Reading an interface: a nanobody against thioredoxin

The target is thioredoxin, a small protein best known for reducing disulfide bonds in other proteins, and the binder is a nanobody. What each sequence change does is inferred from how a structure prediction model rates the interface; structures and outcomes alike are computed, not measured. Residues are numbered sequentially along each chain.

Target sequence: MRIEILGTGCPKCKKLEENAVKAVEELEHVEVVKVEDMDKILSYGVMMTPALAIDGKVVSSGKVADVEEIEKLIERAKKWGRGRN
Starting binder sequence: QVQLQESGGGLVQAGGSLRLSCAASGNTDNIIRLGWYRQAPGKERELVASITSRGRTKYADSVKGRFTISRDNAKNTVYLQMNSLKPEDTAVYYCAAAELIRISENTYEILGFDYWGQGTQVTVSS

The predicted pose of the binder on its target:
Amino acid sequence: MRIEILGTGCPKCKKLEENAVKAVEELEHVEVVKVEDMDKILSYGVMMTPALAIDGKVVSSGKVADVEEIEKLIERAKKWGRGRN
Amino acid sequence: QVQLQESGGGLVQAGGSLRLSCAASGNTDNIIRLGWYRQAPGKERELVASITSRGRTKYADSVKGRFTISRDNAKNTVYLQMNSLKPEDTAVYYCAAAELIRISENTYEILGFDYWGQGTQVTVSS
Repeated sequence: MRIEILGTGCPKCKKLEENAVKAVEELEHVEVVKVEDMDKILSYGVMMTPALAIDGKVVSSGKVADVEEIEKLIERAKKWGRGRN
Repeated sequence: QVQLQESGGGLVQAGGSLRLSCAASGNTDNIIRLGWYRQAPGKERELVASITSRGRTKYADSVKGRFTISRDNAKNTVYLQMNSLKPEDTAVYYCAAAELIRISENTYEILGFDYWGQGTQVTVSS
């Protein structure tokens, strides 16, 4: 699983990164990636940072998702056929 | 870079209690999960309990209600309180730790449990 934090290092982006790291503490085989390059962020179709992507799909934008919300987004991502095997 | 040392194992009668301790030392700044595994002779190693740095716990079904994992965040020490012990709890108990690994400036990974103790024997007599 690949979790991407889309943002340029602002205080809200750092908070989202902290929350994402906490949300993945129970997981195995996970990457958490900071994406700070604006051209890359825009290529995701994101107009408002911070944003969160899971396995290449934007699941949150323009807000700082808390730890519990990110945990739920991760569980939803596991169920959407990409992890159904 | 991380050393784990278990203690508190021993021989106990069924229905009794033991408390296991595991001290983590060395470069512990990035430890995000601690846990207890056990392995009985001829069986695969199984998760008993785990606890995250923010206190989220998991338990094997076979120990729920009898075992309690806890940690002292200041000491990087994890405890396993084992109550109502049964002969089937007889095993070597291993402490394990998972690390948040920085693989580049912008990337972290969590692989699983990276560090293991040498184990402590728990024997429950009938």

The site on the target combines a helix (Glu17 to Glu25), a loop (Glu26 to Glu28) and a strand (His29 to Lys34), with Val67 and Glu71 nearby on another helix. It is rich in glutamate, with valines between the charges. In the starting model, the binder's CDR3 runs along the strand, its backbone pairing with His29, Val30, Val32 and Lys34 of the target. Arg33 in CDR1 and Arg54 and Arg56 in CDR2 face the glutamates, while Ile32 and Thr52 rest against Glu25.

Trial 1 places tyrosine in place of Asn106, in CDR3. The predicted effect on target engagement is neutral, about level with the best design so far, which remains the starting binder. Asn106 pairs through its backbone with the target's Lys34 and lies against it. Tyr106 does both and also reaches Glu36. The added contact is probably too peripheral to matter much.

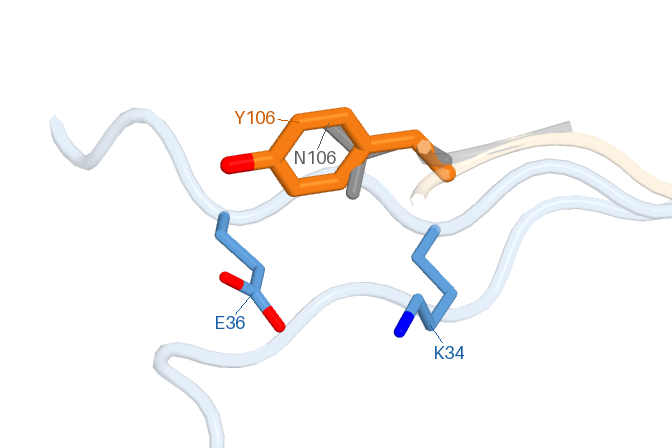
Tyrosine (orange) in place of the binder's Asn106 (gray), with the target's Lys34 and Glu36 in blue. Here and below, any dashes link polar atoms that lie close in one sampled model; the text goes by what most predictions agree on, which may be fewer bonds.

Trial 2 combines isoleucine in place of Thr52, in CDR2, with asparagine in place of Leu111, at the end of CDR3. Incorporating the pair is predicted to boost affinity, and both replacements are carried forward. Ile52 touches the target's Glu25 and Glu26, as Thr52 did, while Asn111 gives up Leu111's backbone pairing with His29 for marginal contact. Elsewhere, the binder's Arg56 gains a salt bridge with Glu26, and Thr107 meets Val33. The new charge pairing may help, but the two replacements cannot be separated.

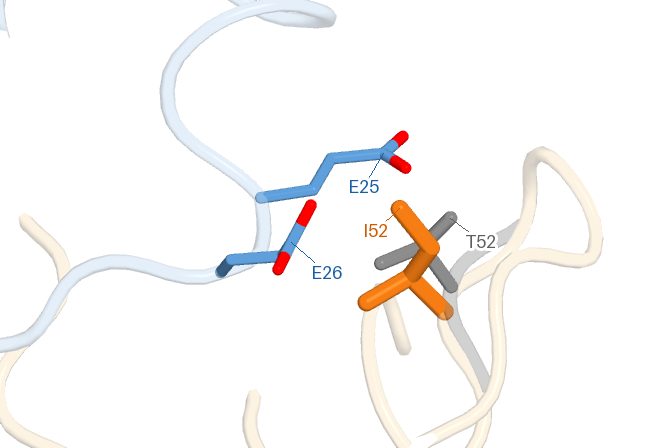
Isoleucine in place of the binder's Thr52, beside the target's Glu25 and Glu26.

Trial 3 puts leucine in place of Glu105 and lysine in place of Ile110, both in CDR3. Relative to the best design so far, the pair is predicted to weaken the association greatly, and it is dropped. Glu105 had only slight contact with the target's Lys34; Ile110 lay against Val24 and paired by backbone with His29 and Val30. The model no longer places either new residue with confidence. A charged lysine probably suits the neighborhood of Val24 poorly, though Leu105 may share the blame.

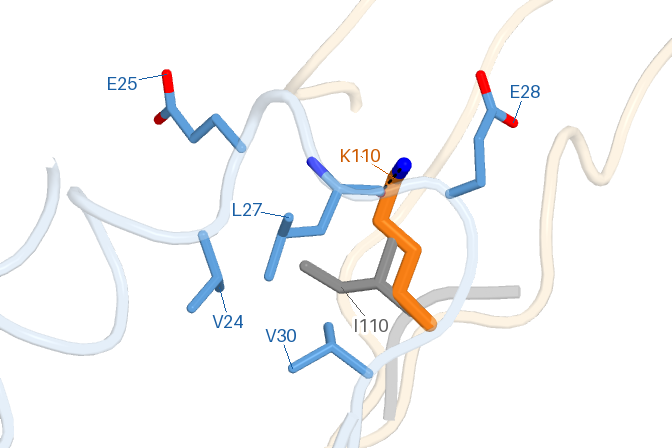
Lysine in place of the binder's Ile110, near the target's Val24, Glu25, Leu27, Glu28 and Val30.

Trial 4 makes two replacements in and beside CDR2: tyrosine in place of Ser53 and arginine in place of Lys58. The binder carrying them is predicted to fall far short of the best design so far, which stands. Ser53's backbone hydrogen bond to the target's Glu25 gives way to slight contact, yet Arg58 gains a salt bridge with Glu26 where Lys58 had only a light touch. These contacts do not explain so large a drop.

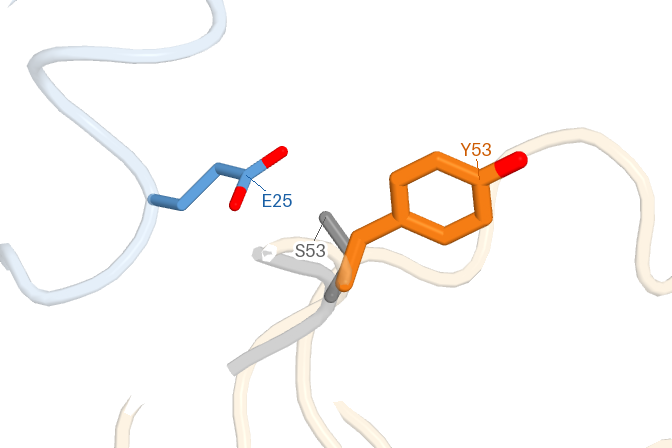
Tyrosine in place of the binder's Ser53, beside the target's Glu25.

Trial 5 sets isoleucine in place of Arg33, in CDR1, and lysine in place of Arg54, in CDR2. The predicted effect on target engagement is a large reduction, and neither is kept. Arg33 hydrogen-bonds to the target's backbone at Glu25, Glu26 and Leu27 and forms a salt bridge with Glu28. Arg54 bonds to the backbone of Lys22 and bridges Glu25 and Glu71. Neither new side chain is placed confidently. Isoleucine cannot replace arginine's charge or hydrogen bonds, which may be part of the reason.

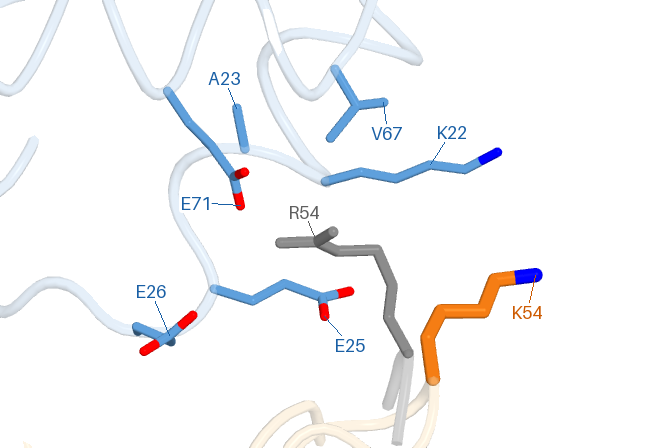
Lysine in place of the binder's Arg54, laid onto the earlier pose, near the target's Lys22, Ala23, Glu25, Glu26, Val67 and Glu71.

Trial 6 joins lysine in place of Ser53, in CDR2, to valine in place of Ile110, in CDR3. Incorporating both is predicted to raise affinity, and both are carried forward. Lys53 has only slight contact with the target's Glu25, without Ser53's backbone bond. Val110 keeps the pairing with His29 and Val30 but loses contact with Val24. Meanwhile, the binder's Arg54 settles against Glu25 and Val67, and Tyr108 gains a hydrogen bond to Glu17. Lysine's positive charge may suit this acidic patch, but the replacements' shares are unknown.

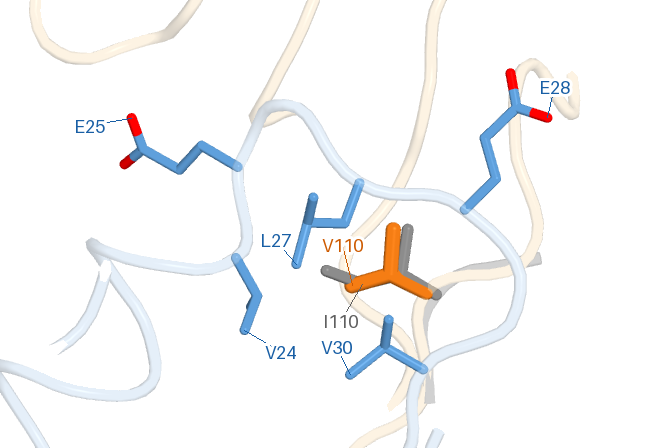
Valine in place of the binder's Ile110, near the target's Val24, Glu25, Leu27, Glu28 and Val30.

Trial 7 exchanges two isoleucines for lysine, in place of Ile32 in CDR1 and Ile52 in CDR2. Relative to the best design so far, the association is predicted to be far weaker, and the isoleucines stay. Ile32 rests against the target's Glu25, and Ile52 against Glu25 and Glu26. Neither lysine is placed with confidence. Opposite charge alone evidently does not rescue the pair; the lost hydrophobic bulk may matter more.

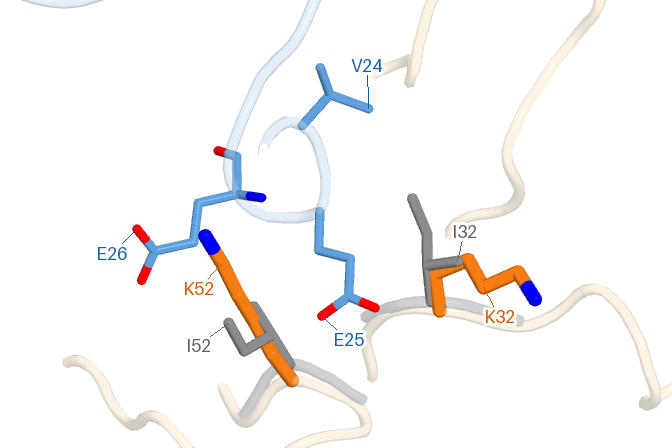
Lysine in place of the binder's Ile52 and Ile32, laid onto the earlier pose, near the target's Val24, Glu25 and Glu26.

Trial 8 introduces asparagine in place of Arg56 and histidine in place of Lys58, in and beside CDR2. This binder is predicted to perform far worse than the best design so far, which is unchanged. Arg56 bridges the target's Glu26 and Glu71; Asn56 only grazes Glu26, and His58 finds no lasting contact. The binder's Arg54 also loses its bond to the Lys22 backbone and its contacts with Glu25 and Val67. Asparagine's lack of charge probably contributes.

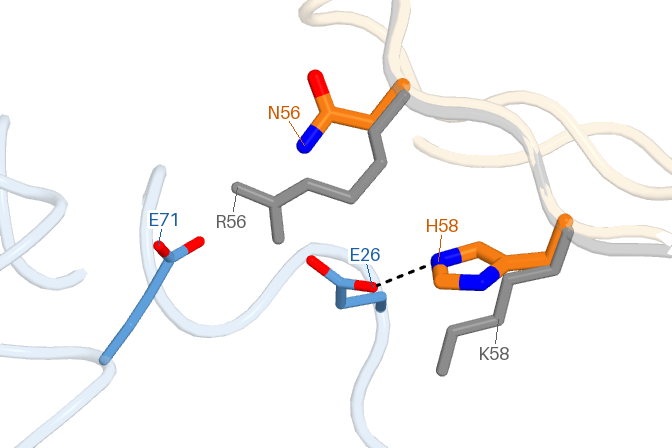
Asparagine in place of the binder's Arg56 and histidine in place of Lys58, near the target's Glu26 and Glu71.

Trial 9 brings glycine in place of Arg56, in CDR2, and arginine in place of Tyr108, in CDR3. The predicted effect on target engagement is a large loss, and both are set aside. Gly56 touches nothing steadily, so the bridges to the target's Glu26 and Glu71 vanish. Arg108 forms a salt bridge with Glu17 and keeps the backbone pairing with Val32, but loses Tyr108's contacts with Val21 and Val32. One new bridge probably cannot repay these losses.

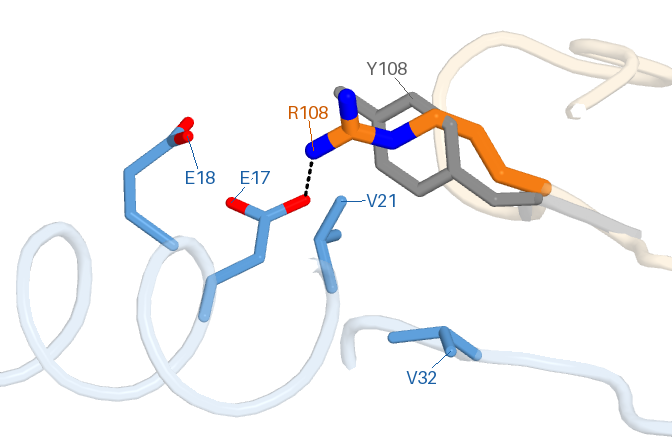
Arginine in place of the binder's Tyr108, near the target's Glu17, Glu18, Val21 and Val32.

Trial 10 tests asparagine in place of Arg33, in CDR1, with lysine in place of Ile52, in CDR2. Incorporating them is predicted to reduce affinity severely, and the best design so far stands. Arg33 bonds to the target's backbone at Glu25, Glu26 and Leu27, and Ile52 lies against Glu25 and Glu26. Neither replacement is confidently placed. Asparagine is polar but shorter and uncharged, perhaps too little to stand in for arginine.

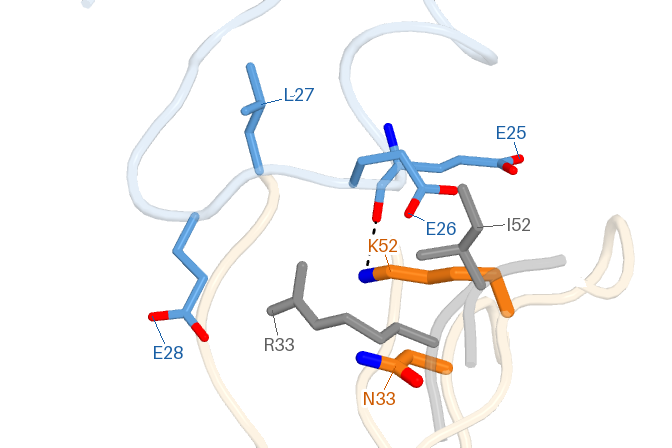
Lysine in place of the binder's Ile52 and asparagine in place of Arg33, near the target's Glu25, Glu26, Leu27 and Glu28.

Trial 11 makes one replacement, arginine in place of Glu109, in CDR3. Relative to the best design so far, it is predicted to strengthen the association, and it is carried forward. Glu109 made only slight contact with the target's Val30. Arg109 lies against Glu31 and forms a salt bridge with it, while the binder's Asn111 regains backbone pairing with His29. Exchanging a negative charge for a positive one beside a glutamate is the likely reason.

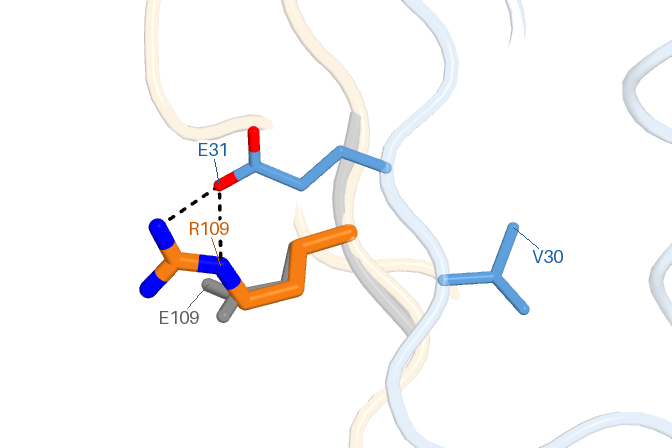
Arginine in place of the binder's Glu109, beside the target's Val30 and Glu31.

Trial 12 pairs serine in place of Asn30, in CDR1, with leucine in place of Ile103, in CDR3. The binder carrying both is predicted to match the best design so far, which is left as it was. Neither original residue holds steady contact with the target. Ser30 is no different, and Leu103 only brushes Glu31. The binder's Arg33 loses its bridge to Glu28, yet the overall prediction hardly moves, perhaps because both positions lie at the margin.

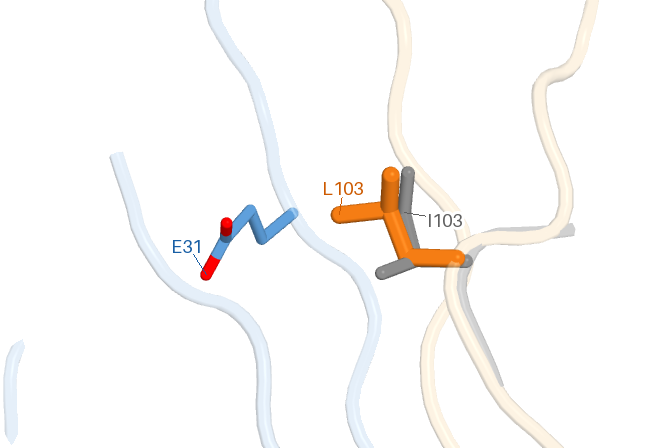
Leucine in place of the binder's Ile103, near the target's Glu31.

Trial 13 removes two CDR2 arginines, with serine in place of Arg54 and leucine in place of Arg56. The predicted effect on target engagement is a large reduction, and the arginines stay. Ser54 keeps only its backbone hydrogen bond to the target's Glu25, losing the bridges to Glu25 and Glu71 and the contacts with Lys22 and Val67. Leu56 merely skims Glu26. The loss of two positive charges facing glutamates is a likely cause.

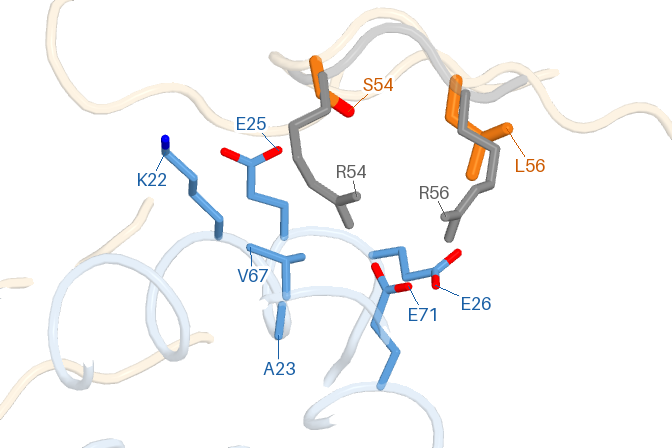
Serine in place of the binder's Arg54 and leucine in place of Arg56, near the target's Lys22, Ala23, Glu25, Glu26, Val67 and Glu71.

Trial 14 tries aromatic residues, tryptophan in place of Ile32, in CDR1, and tyrosine in place of Arg54, in CDR2. Incorporating them is predicted to cut affinity sharply, and neither is kept. Ile32 touches the target's Glu25; Arg54 bridges Glu25 and Glu71 and bonds to the Lys22 backbone. Neither aromatic is placed confidently. Tyrosine lacks arginine's positive charge, which may account for part of the fall.

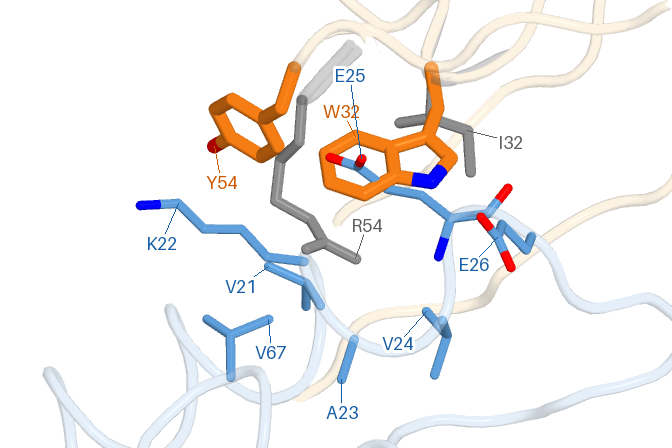
Tyrosine in place of the binder's Arg54 and tryptophan in place of Ile32, laid onto the earlier pose, near the target's Val21, Lys22, Ala23, Val24, Glu25, Glu26 and Val67.

Trial 15 places isoleucine in place of Arg56, in CDR2, and phenylalanine in place of Tyr108, in CDR3. Relative to the best design so far, the association is predicted to be plainly weaker, and both are dropped. Ile56 has no steady contact, ending the bridges to the target's Glu26 and Glu71. Phe108 keeps Val21 and the backbone pairing with Val32 but loses the hydrogen bond to Glu17. Both replacements remove polar groups that meet glutamates, a plausible reason.

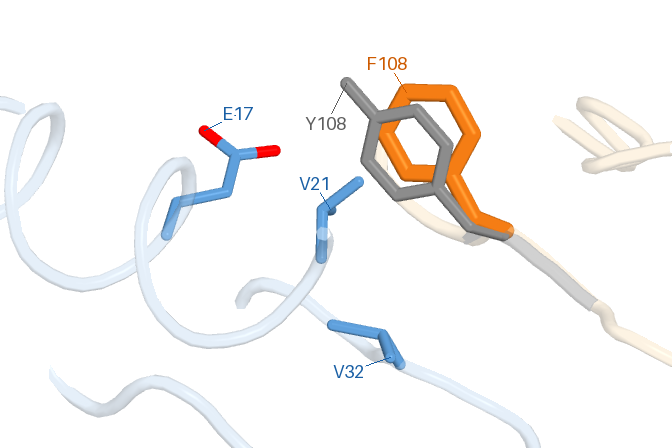
Phenylalanine in place of the binder's Tyr108, near the target's Glu17, Val21 and Val32.

Trial 16 makes a small change in CDR2, valine in place of Ile52. The binder carrying it is predicted to do worse than the best design so far, which keeps its isoleucine. Val52 still touches the target's Glu25 and Glu26, but the binder's Arg33 loses its bridge to Glu28, Arg54 its contact with Val67, and Tyr108 its contact with Glu17. Valine's smaller side chain may support its neighbors less well.

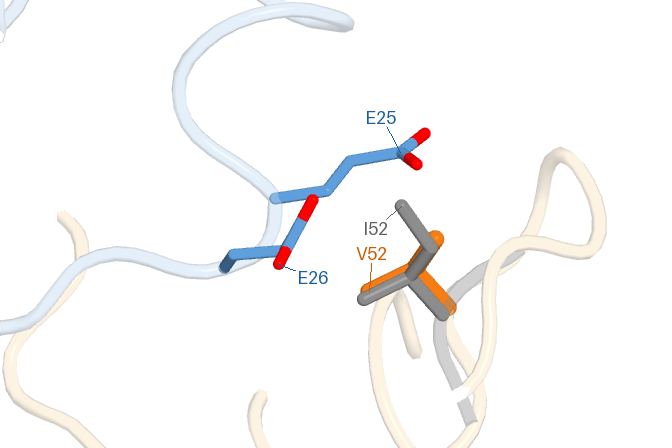
Valine in place of the binder's Ile52, beside the target's Glu25 and Glu26.

Trial 17 sets tyrosine in place of Ile32, in CDR1, and glutamate in place of Arg54, in CDR2. The predicted effect on target engagement is a large loss, and the best design so far is retained. Ile32's contact with the target's Glu25 and Arg54's bridges to Glu25 and Glu71 are no longer seen, as neither new residue is confidently placed. Glutamate would bring negative charge toward negative charge, a likely contributor.

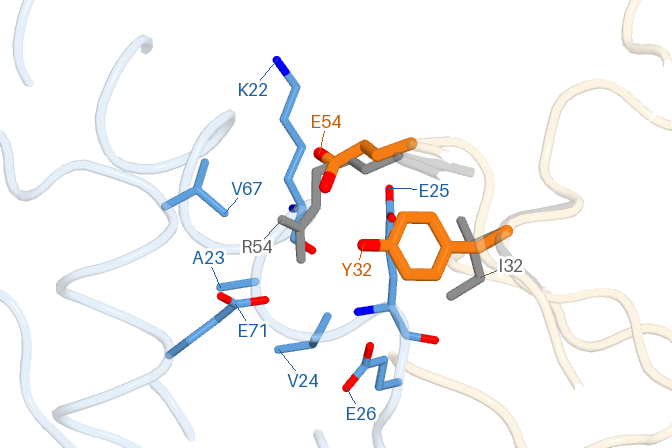
Glutamate in place of the binder's Arg54 and tyrosine in place of Ile32, laid onto the earlier pose, near the target's Lys22, Ala23, Val24, Glu25, Glu26, Val67 and Glu71.

Trial 18 tests lysine in place of Arg54 alone. Incorporating it is predicted to reduce affinity, and arginine stays. Lys54 keeps the bond to the target's Lys22 backbone, the bridges to Glu25 and Glu71, and the contact with Val67, but no longer lies against Lys22 and Glu25. Since the charge is unchanged, arginine's larger head group may be what counts.

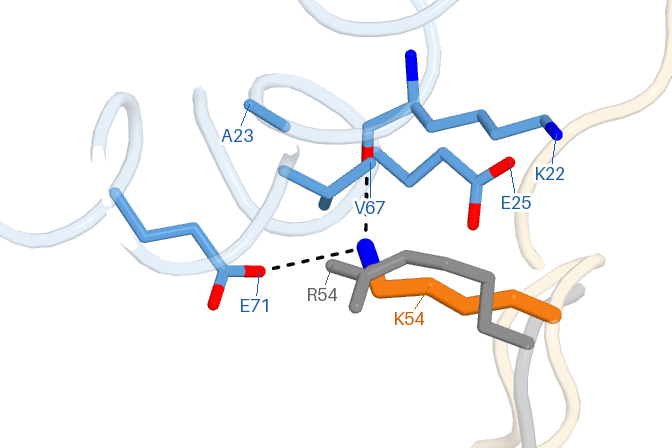
Lysine in place of the binder's Arg54, near the target's Lys22, Ala23, Glu25, Val67 and Glu71.

The overall best is therefore the design reached in trial 11, predicted to be far better than the starting binder. It carries Ile52, Lys53, Arg109, Val110 and Asn111.

Final binder sequence: QVQLQESGGGLVQAGGSLRLSCAASGNTDNIIRLGWYRQAPGKERELVASIIKRGRTKYADSVKGRFTISRDNAKNTVYLQMNSLKPEDTAVYYCAAAELIRISENTYRVNGFDYWGQGTQVTVSS

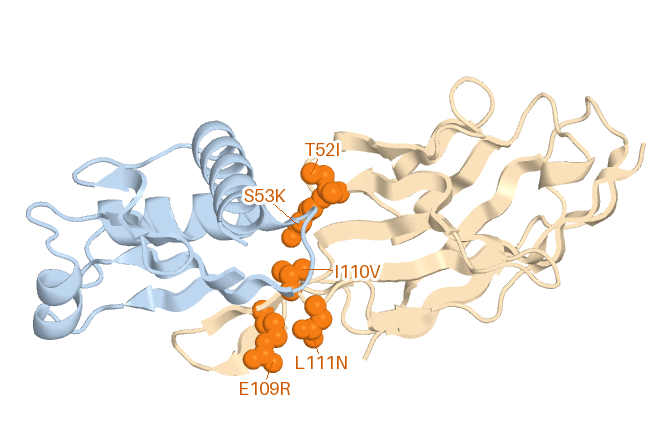
The whole final complex, target pale blue and binder pale orange, with side chains that differ from the start as orange spheres.

What the predictions favor on this target is positive charge at chosen points, supported by hydrophobic contact. The clearest evidence comes from single replacements. Arginine is favored at 109, facing Glu31, and at 54, where even lysine is predicted to be weaker. Isoleucine is favored over valine at 52.

Other lessons rest on paired replacements and are less certain. Arginine at 33 and 56 looks important, since every uncharged substitute there came with a predicted loss. Ile32 seems worth keeping, as lysine, tryptophan and tyrosine all appeared in failing pairs. Tyr108 combines contact with Val21 and a hydrogen bond to Glu17, which neither phenylalanine nor arginine fully reproduces. At 110, valine came with a gain and lysine with a loss; at 53, lysine came with a gain and tyrosine with a loss. Position 106 accepts asparagine or tyrosine about equally, and changes at 30 and 103 together matter little.

The predictions advise against removing the arginines that face Glu25, Glu26, Glu28 and Glu71, and against placing negative charge there. They also caution against adding lysine indiscriminately: in place of the isoleucines at 32 and 52, it appeared only in designs predicted to be far weaker.